The target is a DUF2795 domain-containing protein from Brevibacterium, possibly a single domain of it.

Target sequence: MDPVTRLELVRAISSAFGSTSVSSTQLIEAARTAHARKEVLETLSQVDPDASFRTVRDLWTVFPEMPVDV

Starting antibody Fv, numbered sequentially along each chain: VH: QVQLQQSGTELVMPGASVKMSCKASGYTSTAYVIHWVKQRPGQGLEWIGSIFFLNRYTSHNEKFKGKATLTVDESSSTAYMQLSSLTSEDSAVYFCSRDDLLIDYETYWGQGTSVTVSS VL: DIVLTQSPAILSVSPGERVSFSCRASQNVDTNLHWYQQRTNESPRLIIKYASTLLSGIPSRFSGSGSGTDFTLSINSVESEDIADYYCQQDDGFVSTFGGGTKLELK

Predicted structure:
């Protein structure tokens, strides 16, 4: 089983970003719309449901050990 | 060492279209976004839009929707911007920049493409 | 959309003076605010990221501060190579916004 990587995560959630801050719920919905594998959805489910993100790079504060790519 | 090489100077007629390129080179295994930025002579930087290389997700400054069309060719690591219906207001230098989303904020910039729309 | 407003439009200084550049965001951006330097006929260059983090190779006379909506770039003793236009910038990875810029020139 391949680990979730930052590359895979960003590919799955890119459509959630735009003109405002992004909630954890919006990240999950973007990943579902992108048909992300279950491990990506499980990883996003670990995020505080009240969290919000102003930039993609805020995710690396939440997932500092996530490998960049395989 | 990431490098961005942009296509050369364009001298064009009003009403025409121009397509410019931004080729990324150097070793990279990361997802990246190419941003396009306009700068008229003596004026500031104006963001046009961006394209995410891997899934072609695009974002546009509302001002440039319908003016700028962003595309990529993954096999050549090249991003393109086409400007349509050119007017003298489109005479500018156009920069591309690469943004690494996966580690830390770091940007790489092309040298710019000068477009002059004849009067 | 986030609007970044820079002031003043032009700073005229003598070498050795301390100068400050102002950037105001139309809404809270936390510390997601970056500073670029652009010398005449050059591409922009990132000098400060996340409001206050100096990029490698940028002289220590440059500093940044602020969070939320009010941000400042400072040069504590201006040198001739610092003559350039300075822009603040904010992005979320896909959408970017630049301020209008401040021109630093010699008296």
């Amino acid at each position: 089983m391949d680990p979730v990587t930052r590359l895979e995560l960003v590919r799955a959630i890119s459509s959630a970003f735009g003109s405002t801050s992004v909630s954890s719920t919006q990240l999950i919905e973007a990943a579902r719309t992108a048909h992300a594998r279950k491990e990506v959805l499980e990883t996003l489910s670990q995020v505080d449901p009240d969290a919000s993100f102003r930039t993609v790079r805020d995710l690396w504060t939440v997932f500092p050990e996530m490998p960049v790519d395989v | 060492q990431v490098q961005l090489q942009q296509s050369g100077t364009e001298l064009v007629m009003p009403g025409a279209s121009v397509k410019m390129s931004c080729k990324a080179s150097g070793y990279t295994s990361t997802a990246y976004v190419i941003h396009w930025v306009k700068q008229r002579p003596g004026q500031g930087l104006e963001w046009i839009g961006s394209i995410f290389f891997l899934n072609r997700y695009t974002s546009h400054n509302e001002k440039f929707k319908g003016k700028a069309t962003l595309t990529v060719d993954e096999s050549s690591s090249t991003a393109y911007m086409q400007l349509s219906s050119l007017t003298s207001e489109d005479s500018a230098v156009y920069f591309c920049s690469r943004d690494d989303l996966l580690i830390d904020y770091e940007t790489y910039w092309g040298q710019g493409t000068s477009v002059t729309v004849s009067s | 959309d986030i609007v970044l407003t820079q002031s003043p439009a032009i700073l005229s200084v003598s070498p050795g003076e301390r100068v400050s550049f102002s950037c105001r965001a139309s809404q809270n951006v936390d510390t997601n605010l970056h500073w670029y330097q652009q010398r005449t006929n050059e591409s922009p260059r990132l000098i400060i990221k996340y409001a206050s983090t100096l990029l490698s190779g940028i002289p220590s006379r440059f500093s940044g501060s602020g969070s939320g909506t009010d941000f400042t770039l400072s040069i504590n003793s201006v040198e001739s190579e610092d003559i350039a236009d300075y822009y603040c910038q904010q992005d979320d990875g896909f959408v970017s916004t630049f301020g209008g810029g401040t021109k630093l020139e010699l008296k």

All structures and binding outcomes described here are computed, and none is measured.

The first candidate carries heavy-chain L102V in CDR-H3, and its predicted binding improves. Valine keeps the backbone hydrogen bond to target R6 and the packing against R6 and V68, but gives up target L7 and V10. Meanwhile heavy-chain L101 reaches target V56, and light-chain I2 and Q27 reach target T20. The shorter side chain may let neighbouring residues settle more closely. This candidate becomes the baseline.

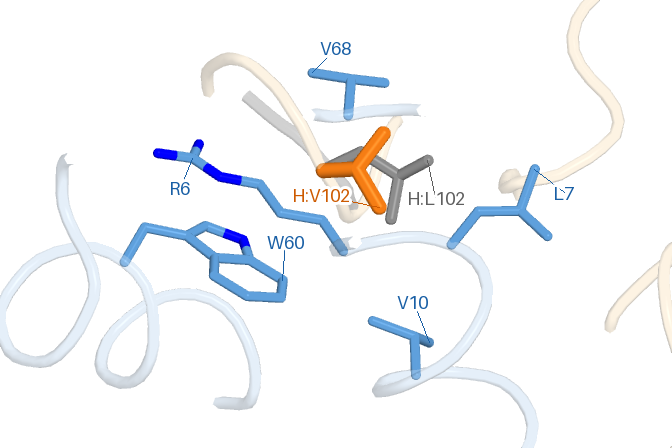
Heavy-chain L102V, old side chain in gray and new in orange, with target R6, L7, V10, W60 and V68 in blue. Here and below, any dashes link polar atoms that lie close in one sampled model; the text goes by what most predictions agree on, which may be fewer bonds.

When heavy-chain N55Q and light-chain V29S/D92M enter the binder, predicted affinity falls sharply. In CDR-H2, glutamine merely rests against target R11, where asparagine hydrogen-bonded to the R11 backbone and to S14. In CDR-L3, methionine gains a backbone bond to target T55 but loses F17 and the bond to G18. Light-chain position 29 remains marginal. The lost polar contacts are a plausible cause, and the baseline stands.

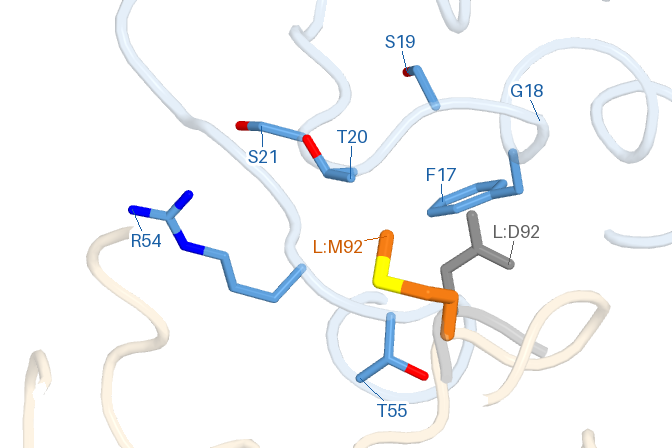
Light-chain D92M with target F17 to S21, R54 and T55.

Relative to the baseline, heavy-chain D99G with light-chain N32T/D92L is predicted to bind worse. Glycine removes a faint CDR-H3 contact with target R57, and threonine in CDR-L1 keeps target R54 but loses T55. Leucine trades hydrogen bonds to target G18 and V56 for packing against S19 and R54. No single mutation can be blamed, and none is kept.

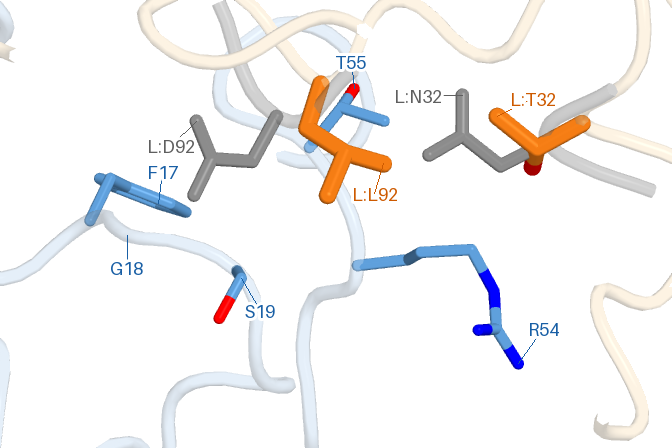
Light-chain N32T/D92L with target F17, G18, S19, R54 and T55.

For heavy-chain L101D with light-chain N28Y/D30E, the predicted verdict is much worse, and no reliable bound arrangement emerges. In the baseline, heavy-chain L101 lies against target V10 and V56, while light-chain N28 and D30 hold target R54 through a backbone bond and a salt bridge. Burying a carboxylate between valines would be costly, although this explanation remains conjecture.

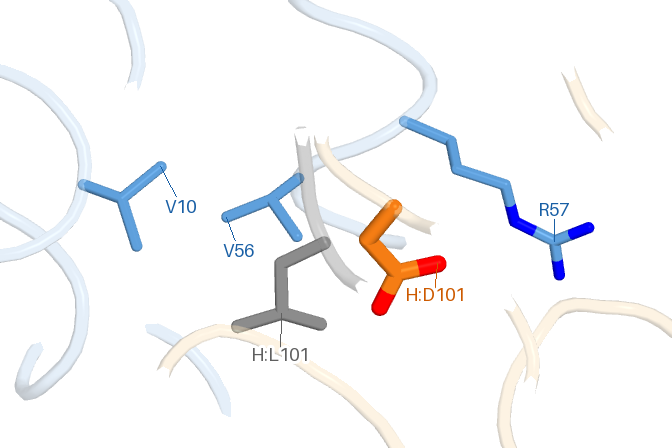
Heavy-chain L101D with target V10, V56 and R57.

Introducing light-chain D30Y/G93I lowers predicted affinity steeply. Tyrosine cannot replace the CDR-L1 salt bridge and only grazes target R54. Isoleucine adds CDR-L3 packing against target T55 and V56, but across the interface CDR-H2 loses contacts with target L7, R11 and S14. The missing charge, the added bulk or both may be responsible.

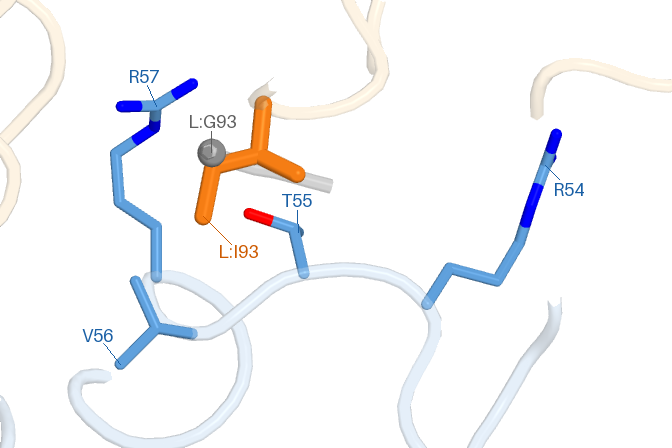
Light-chain G93I with target R54, T55, V56 and R57.

Compared with the baseline, light-chain V95G is modelled as a weaker binder. This CDR-L3 valine covers target G18, whereas glycine makes no lasting contact. Heavy-chain V102 picks up target L7, apparently too little to offset the lost packing and a probably more flexible loop.

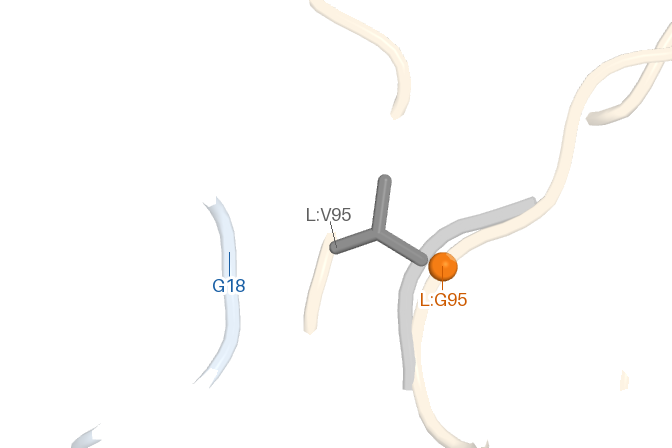
Light-chain V95G with target G18.

With heavy-chain V102I, predicted binding worsens. Isoleucine retains the contacts with target R6 and V68 and adds W60, while light-chain N32 loses target R54. The local contacts do not explain the decline, and valine stays.

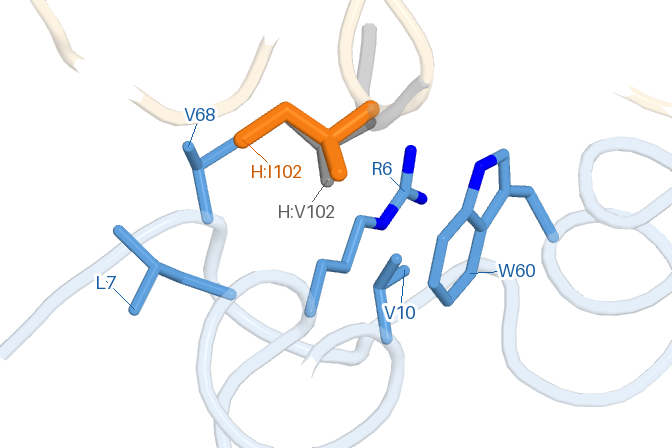
Heavy-chain V102I with target R6, L7, V10, W60 and V68.

Placing heavy-chain V102Y in the binder causes a large drop in predicted affinity. The ring spreads over target R6, L7, V10, W60 and V68, but the backbone bond to R6, which leucine, valine and isoleucine all make, disappears. Heavy-chain L101 also loses target V10. The aromatic side chain probably displaces the loop from its anchor.

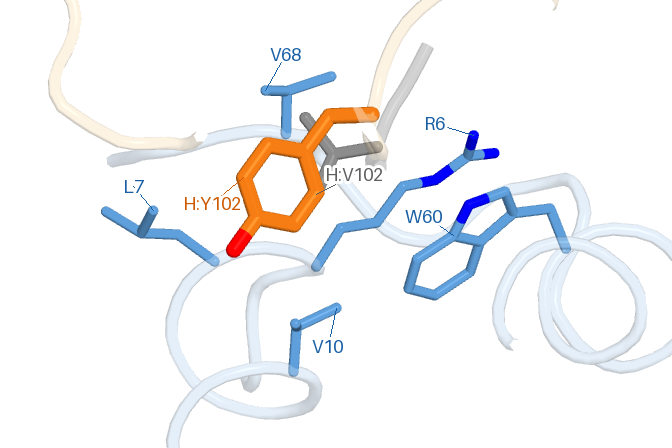
Heavy-chain V102Y with target R6, L7, V10, W60 and V68.

Against the same baseline, heavy-chain L101W is predicted to be far worse. Tryptophan keeps target V56 and the backbone bond to W60, and exchanges V10 for S14 and F17. Heavy-chain N55 loses its bond to target R11, and heavy-chain Y57 leaves target S14, suggesting that the indole crowds the surface used by CDR-H2.

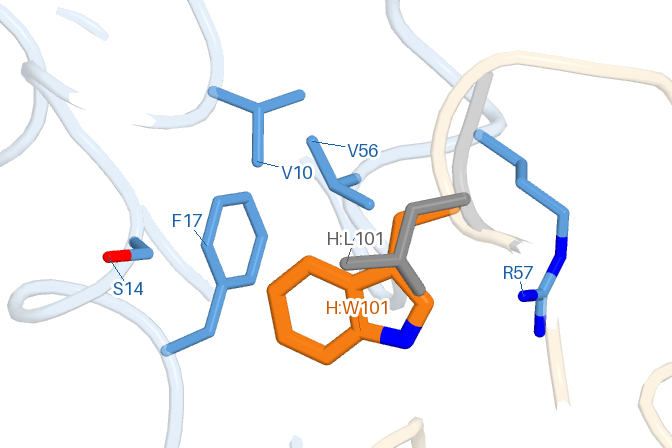
Heavy-chain L101W with target V10, S14, F17, V56 and R57.

The predicted verdict on heavy-chain F52L/R56G/V102L is weaker binding. In CDR-H2, leucine only brushes target V10 and S14, which phenylalanine covered, and position 56 has no stable contact either way. Heavy-chain L102 regains target L7 and V10 as its neighbour L101 loses V10 and V56. This reverses the earlier favourable mutation, so the loss cannot be assigned to F52L alone.

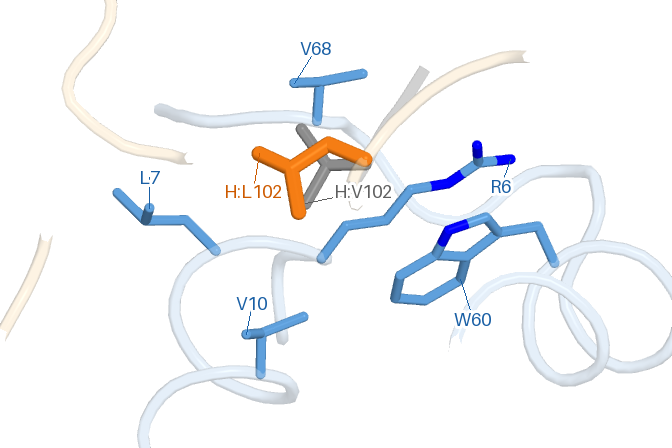
Heavy-chain V102L with target R6, L7, V10, W60 and V68.

When heavy-chain Y57K/D99L/V102L is introduced, predicted affinity declines. Lysine preserves the tyrosine's CDR-H2 contacts with target S14 and S15, while leucine at position 99 abandons target R57, which light-chain Y50 now hydrogen-bonds. Heavy-chain L101 again loses target V10 and V56, hinting that adjacent leucines compete for this patch. The baseline is unchanged.

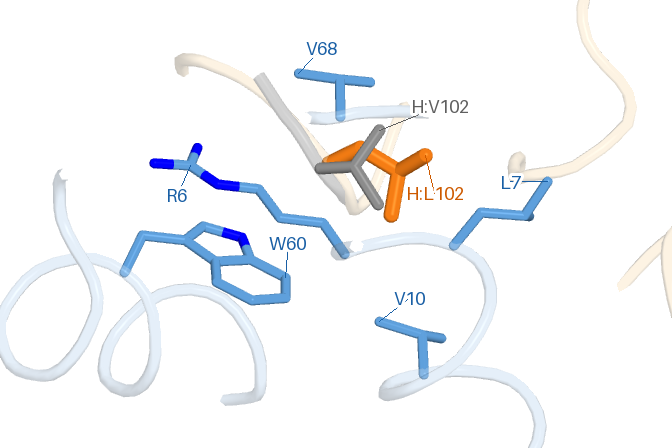
Heavy-chain V102L with target R6, L7, V10, W60 and V68.

Set against the baseline, heavy-chain T30P/V102I is predicted to bind better. Proline in CDR-H1 sits against target L7, which threonine scarcely reached, and isoleucine adds target L7, V10 and W60 to the valine's contacts. The binder reorients, with heavy-chain F52 moving from target V10 to V56, and heavy-chain L54 from target L7 to V10 and S14. Because V102I alone was unfavourable, the gain appears to depend on the rigid, nonpolar proline, though perhaps only in this pairing. Both mutations enter the baseline.

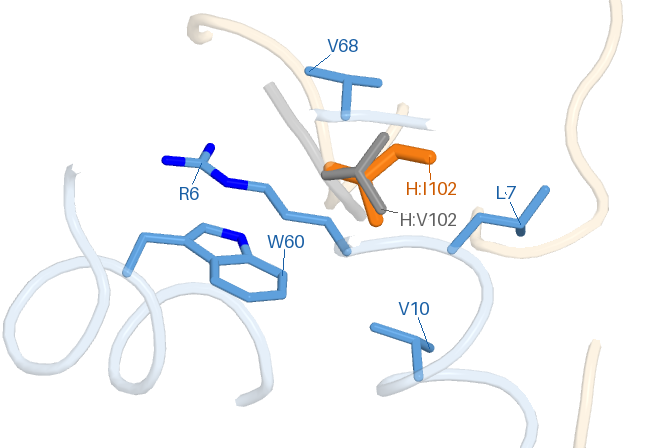
Heavy-chain V102I with target R6, L7, V10, W60 and V68.

With heavy-chain D99E, predicted binding is essentially steady. Aspartate forms a salt bridge with target R57 in the new baseline, whereas the longer glutamate makes only glancing contact. The bridge therefore seems to contribute little, and the mutation is not adopted.

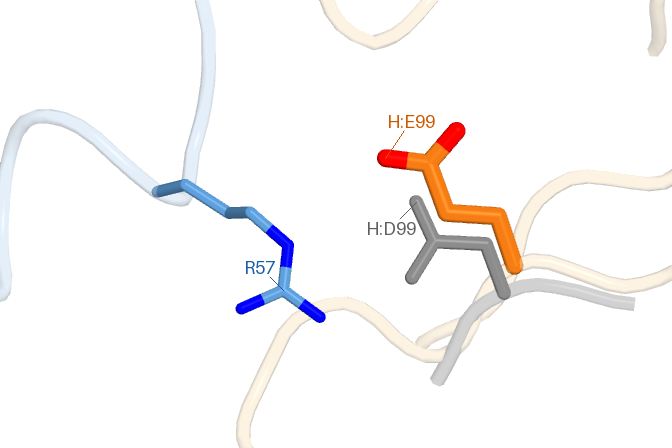
Heavy-chain D99E with target R57.

Putting light-chain D92L alone into the binder makes predicted affinity fall sharply. Aspartate now pairs with target R54, and leucine replaces that salt bridge with tenuous contacts to S19, R54, T55 and V56. Heavy-chain F52, L54 and N55 lose contacts as well. In this setting, leucine apparently fails to seat and the wider interface loosens.

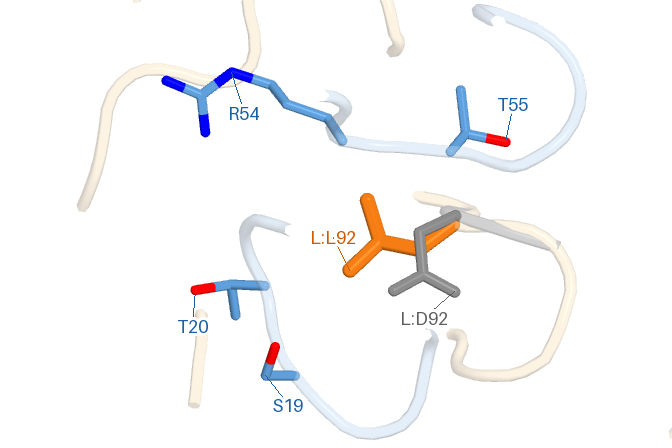
Light-chain D92L with target S19, T20, R54 and T55, the old binder superposed on the new pose.

Relative to the baseline, heavy-chain I34M/Y105D with light-chain D92L is predicted to be about equivalent. Heavy-chain position 34 stays clear of the target, and aspartate at 105 forfeits the tyrosine's packing against target R57. This time the leucine lies against target R54, so the cost of losing that salt bridge seems to depend on context. The contacts do not show how the other mutations compensate, and the baseline is retained.

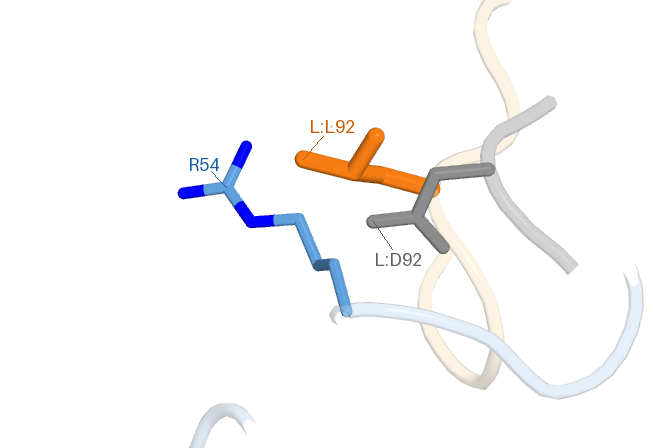
Light-chain D92L with target R54.

For heavy-chain Y57W, the predicted verdict is a large loss. Tyrosine lies along target loop residues G18 and S19, but tryptophan sits on helical S14 and S15, and the binder moves. Heavy-chain N55 gains hydrogen bonds, yet heavy-chain F52 loses target S14 and V56, and heavy-chain L54 loses target V10. The larger ring probably does not fit beside the loop.

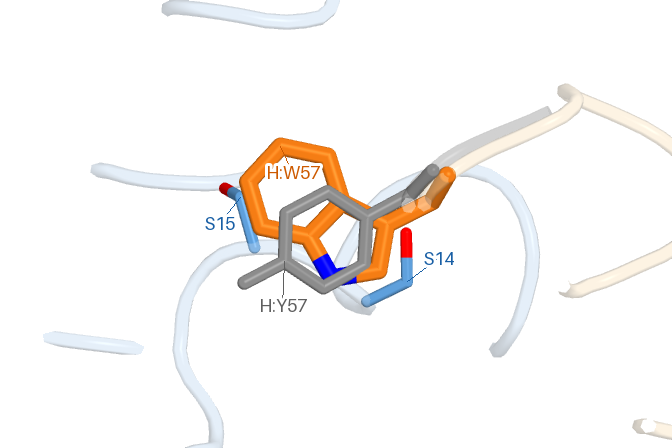
Heavy-chain Y57W with target S14 and S15, the old binder superposed on the new pose.

When heavy-chain S59Y/D99E and light-chain D92L are combined, predicted affinity rises. Where serine had no stable contact, the new CDR-H2 tyrosine covers target G18 and hydrogen-bonds to its backbone. Glutamate again only skims target R57, while leucine replaces the salt bridge to target R54 with packing and a backbone bond. Heavy-chain F52 gains target F17, and heavy-chain Y57 bonds to target S19. Since D99E alone was neutral and D92L alone harmful, S59Y is the likeliest contributor, although it is never tested separately. All three are carried forward.

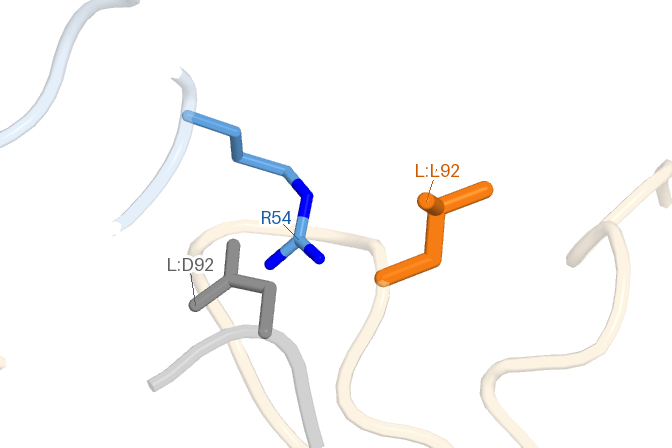
Light-chain D92L with target R54, the old binder superposed on the new pose.

Compared with this baseline, heavy-chain F52Q/D104Q is predicted to bind far worse. Phenylalanine contacts target S14, F17 and V56, whereas glutamine hardly reaches F17. In CDR-H3, position 104 swaps a marginal contact with target R57 for equally slight ones with R6 and W60, and hydrogen bonds elsewhere to target S19, R54 and R57 vanish. A polar amide plausibly suits the largely hydrophobic patch poorly, but the two mutations are not separated, and neither is kept.

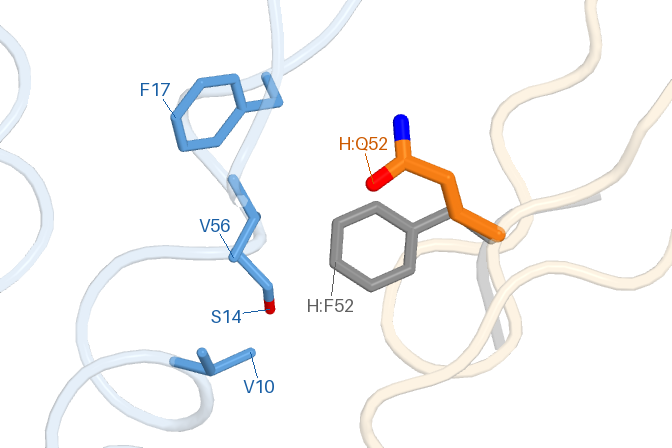
Heavy-chain F52Q with target V10, S14, F17 and V56.

The best design overall carries heavy-chain T30P/S59Y/D99E/L102I and light-chain D92L. It has a confidently modelled interface and is predicted to bind far better than the starting antibody.

Final sequence: VH: QVQLQQSGTELVMPGASVKMSCKASGYTSPAYVIHWVKQRPGQGLEWIGSIFFLNRYTYHNEKFKGKATLTVDESSSTAYMQLSSLTSEDSAVYFCSREDLIIDYETYWGQGTSVTVSS VL: DIVLTQSPAILSVSPGERVSFSCRASQNVDTNLHWYQQRTNESPRLIIKYASTLLSGIPSRFSGSGSGTDFTLSINSVESEDIADYYCQQDLGFVSTFGGGTKLELK

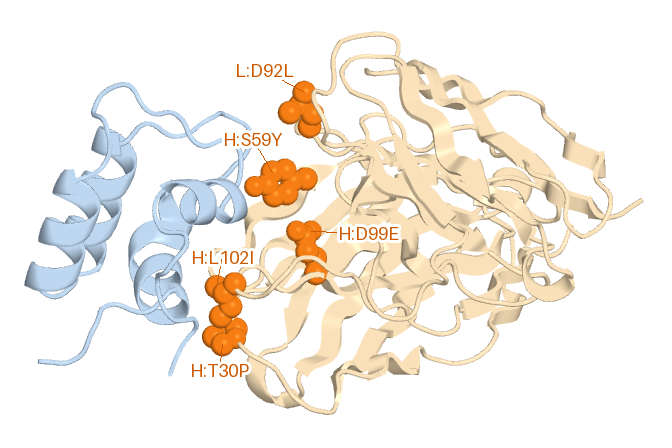
The final complex, with the target in pale blue, the binder in pale orange and side chains that differ from the start as orange spheres.

On the target's helical face, the predictions favour moderately sized aliphatic side chains in CDR-H3, with backbone hydrogen bonds to target R6, R57 and W60. They favour leucine at heavy-chain 101 against target V56, and a β-branched residue at heavy-chain 102, either valine or, when proline at heavy-chain 30 covers target L7, isoleucine. In CDR-H2, the preferred residues are F52 against target S14, F17 and V56, L54 against target V10 and R11, and N55 bonding near target S14. Tyrosines at heavy-chain 57 and 59 supply both packing and hydrogen bonds to the target's G18–S19 loop.

Salt bridges appear less decisive. The one from heavy-chain 99 to target R57 is dispensable, and target R54 accepts leucine at light-chain 92 only alongside suitable partner mutations. The predictions disfavour large aromatics at heavy-chain 101 and 102, tryptophan at heavy-chain 57 and glycine at light-chain 95. Less certainly, because these changes occur only in combination, they disfavour polar replacements at heavy-chain 52 and 101 and the loss of light-chain D30.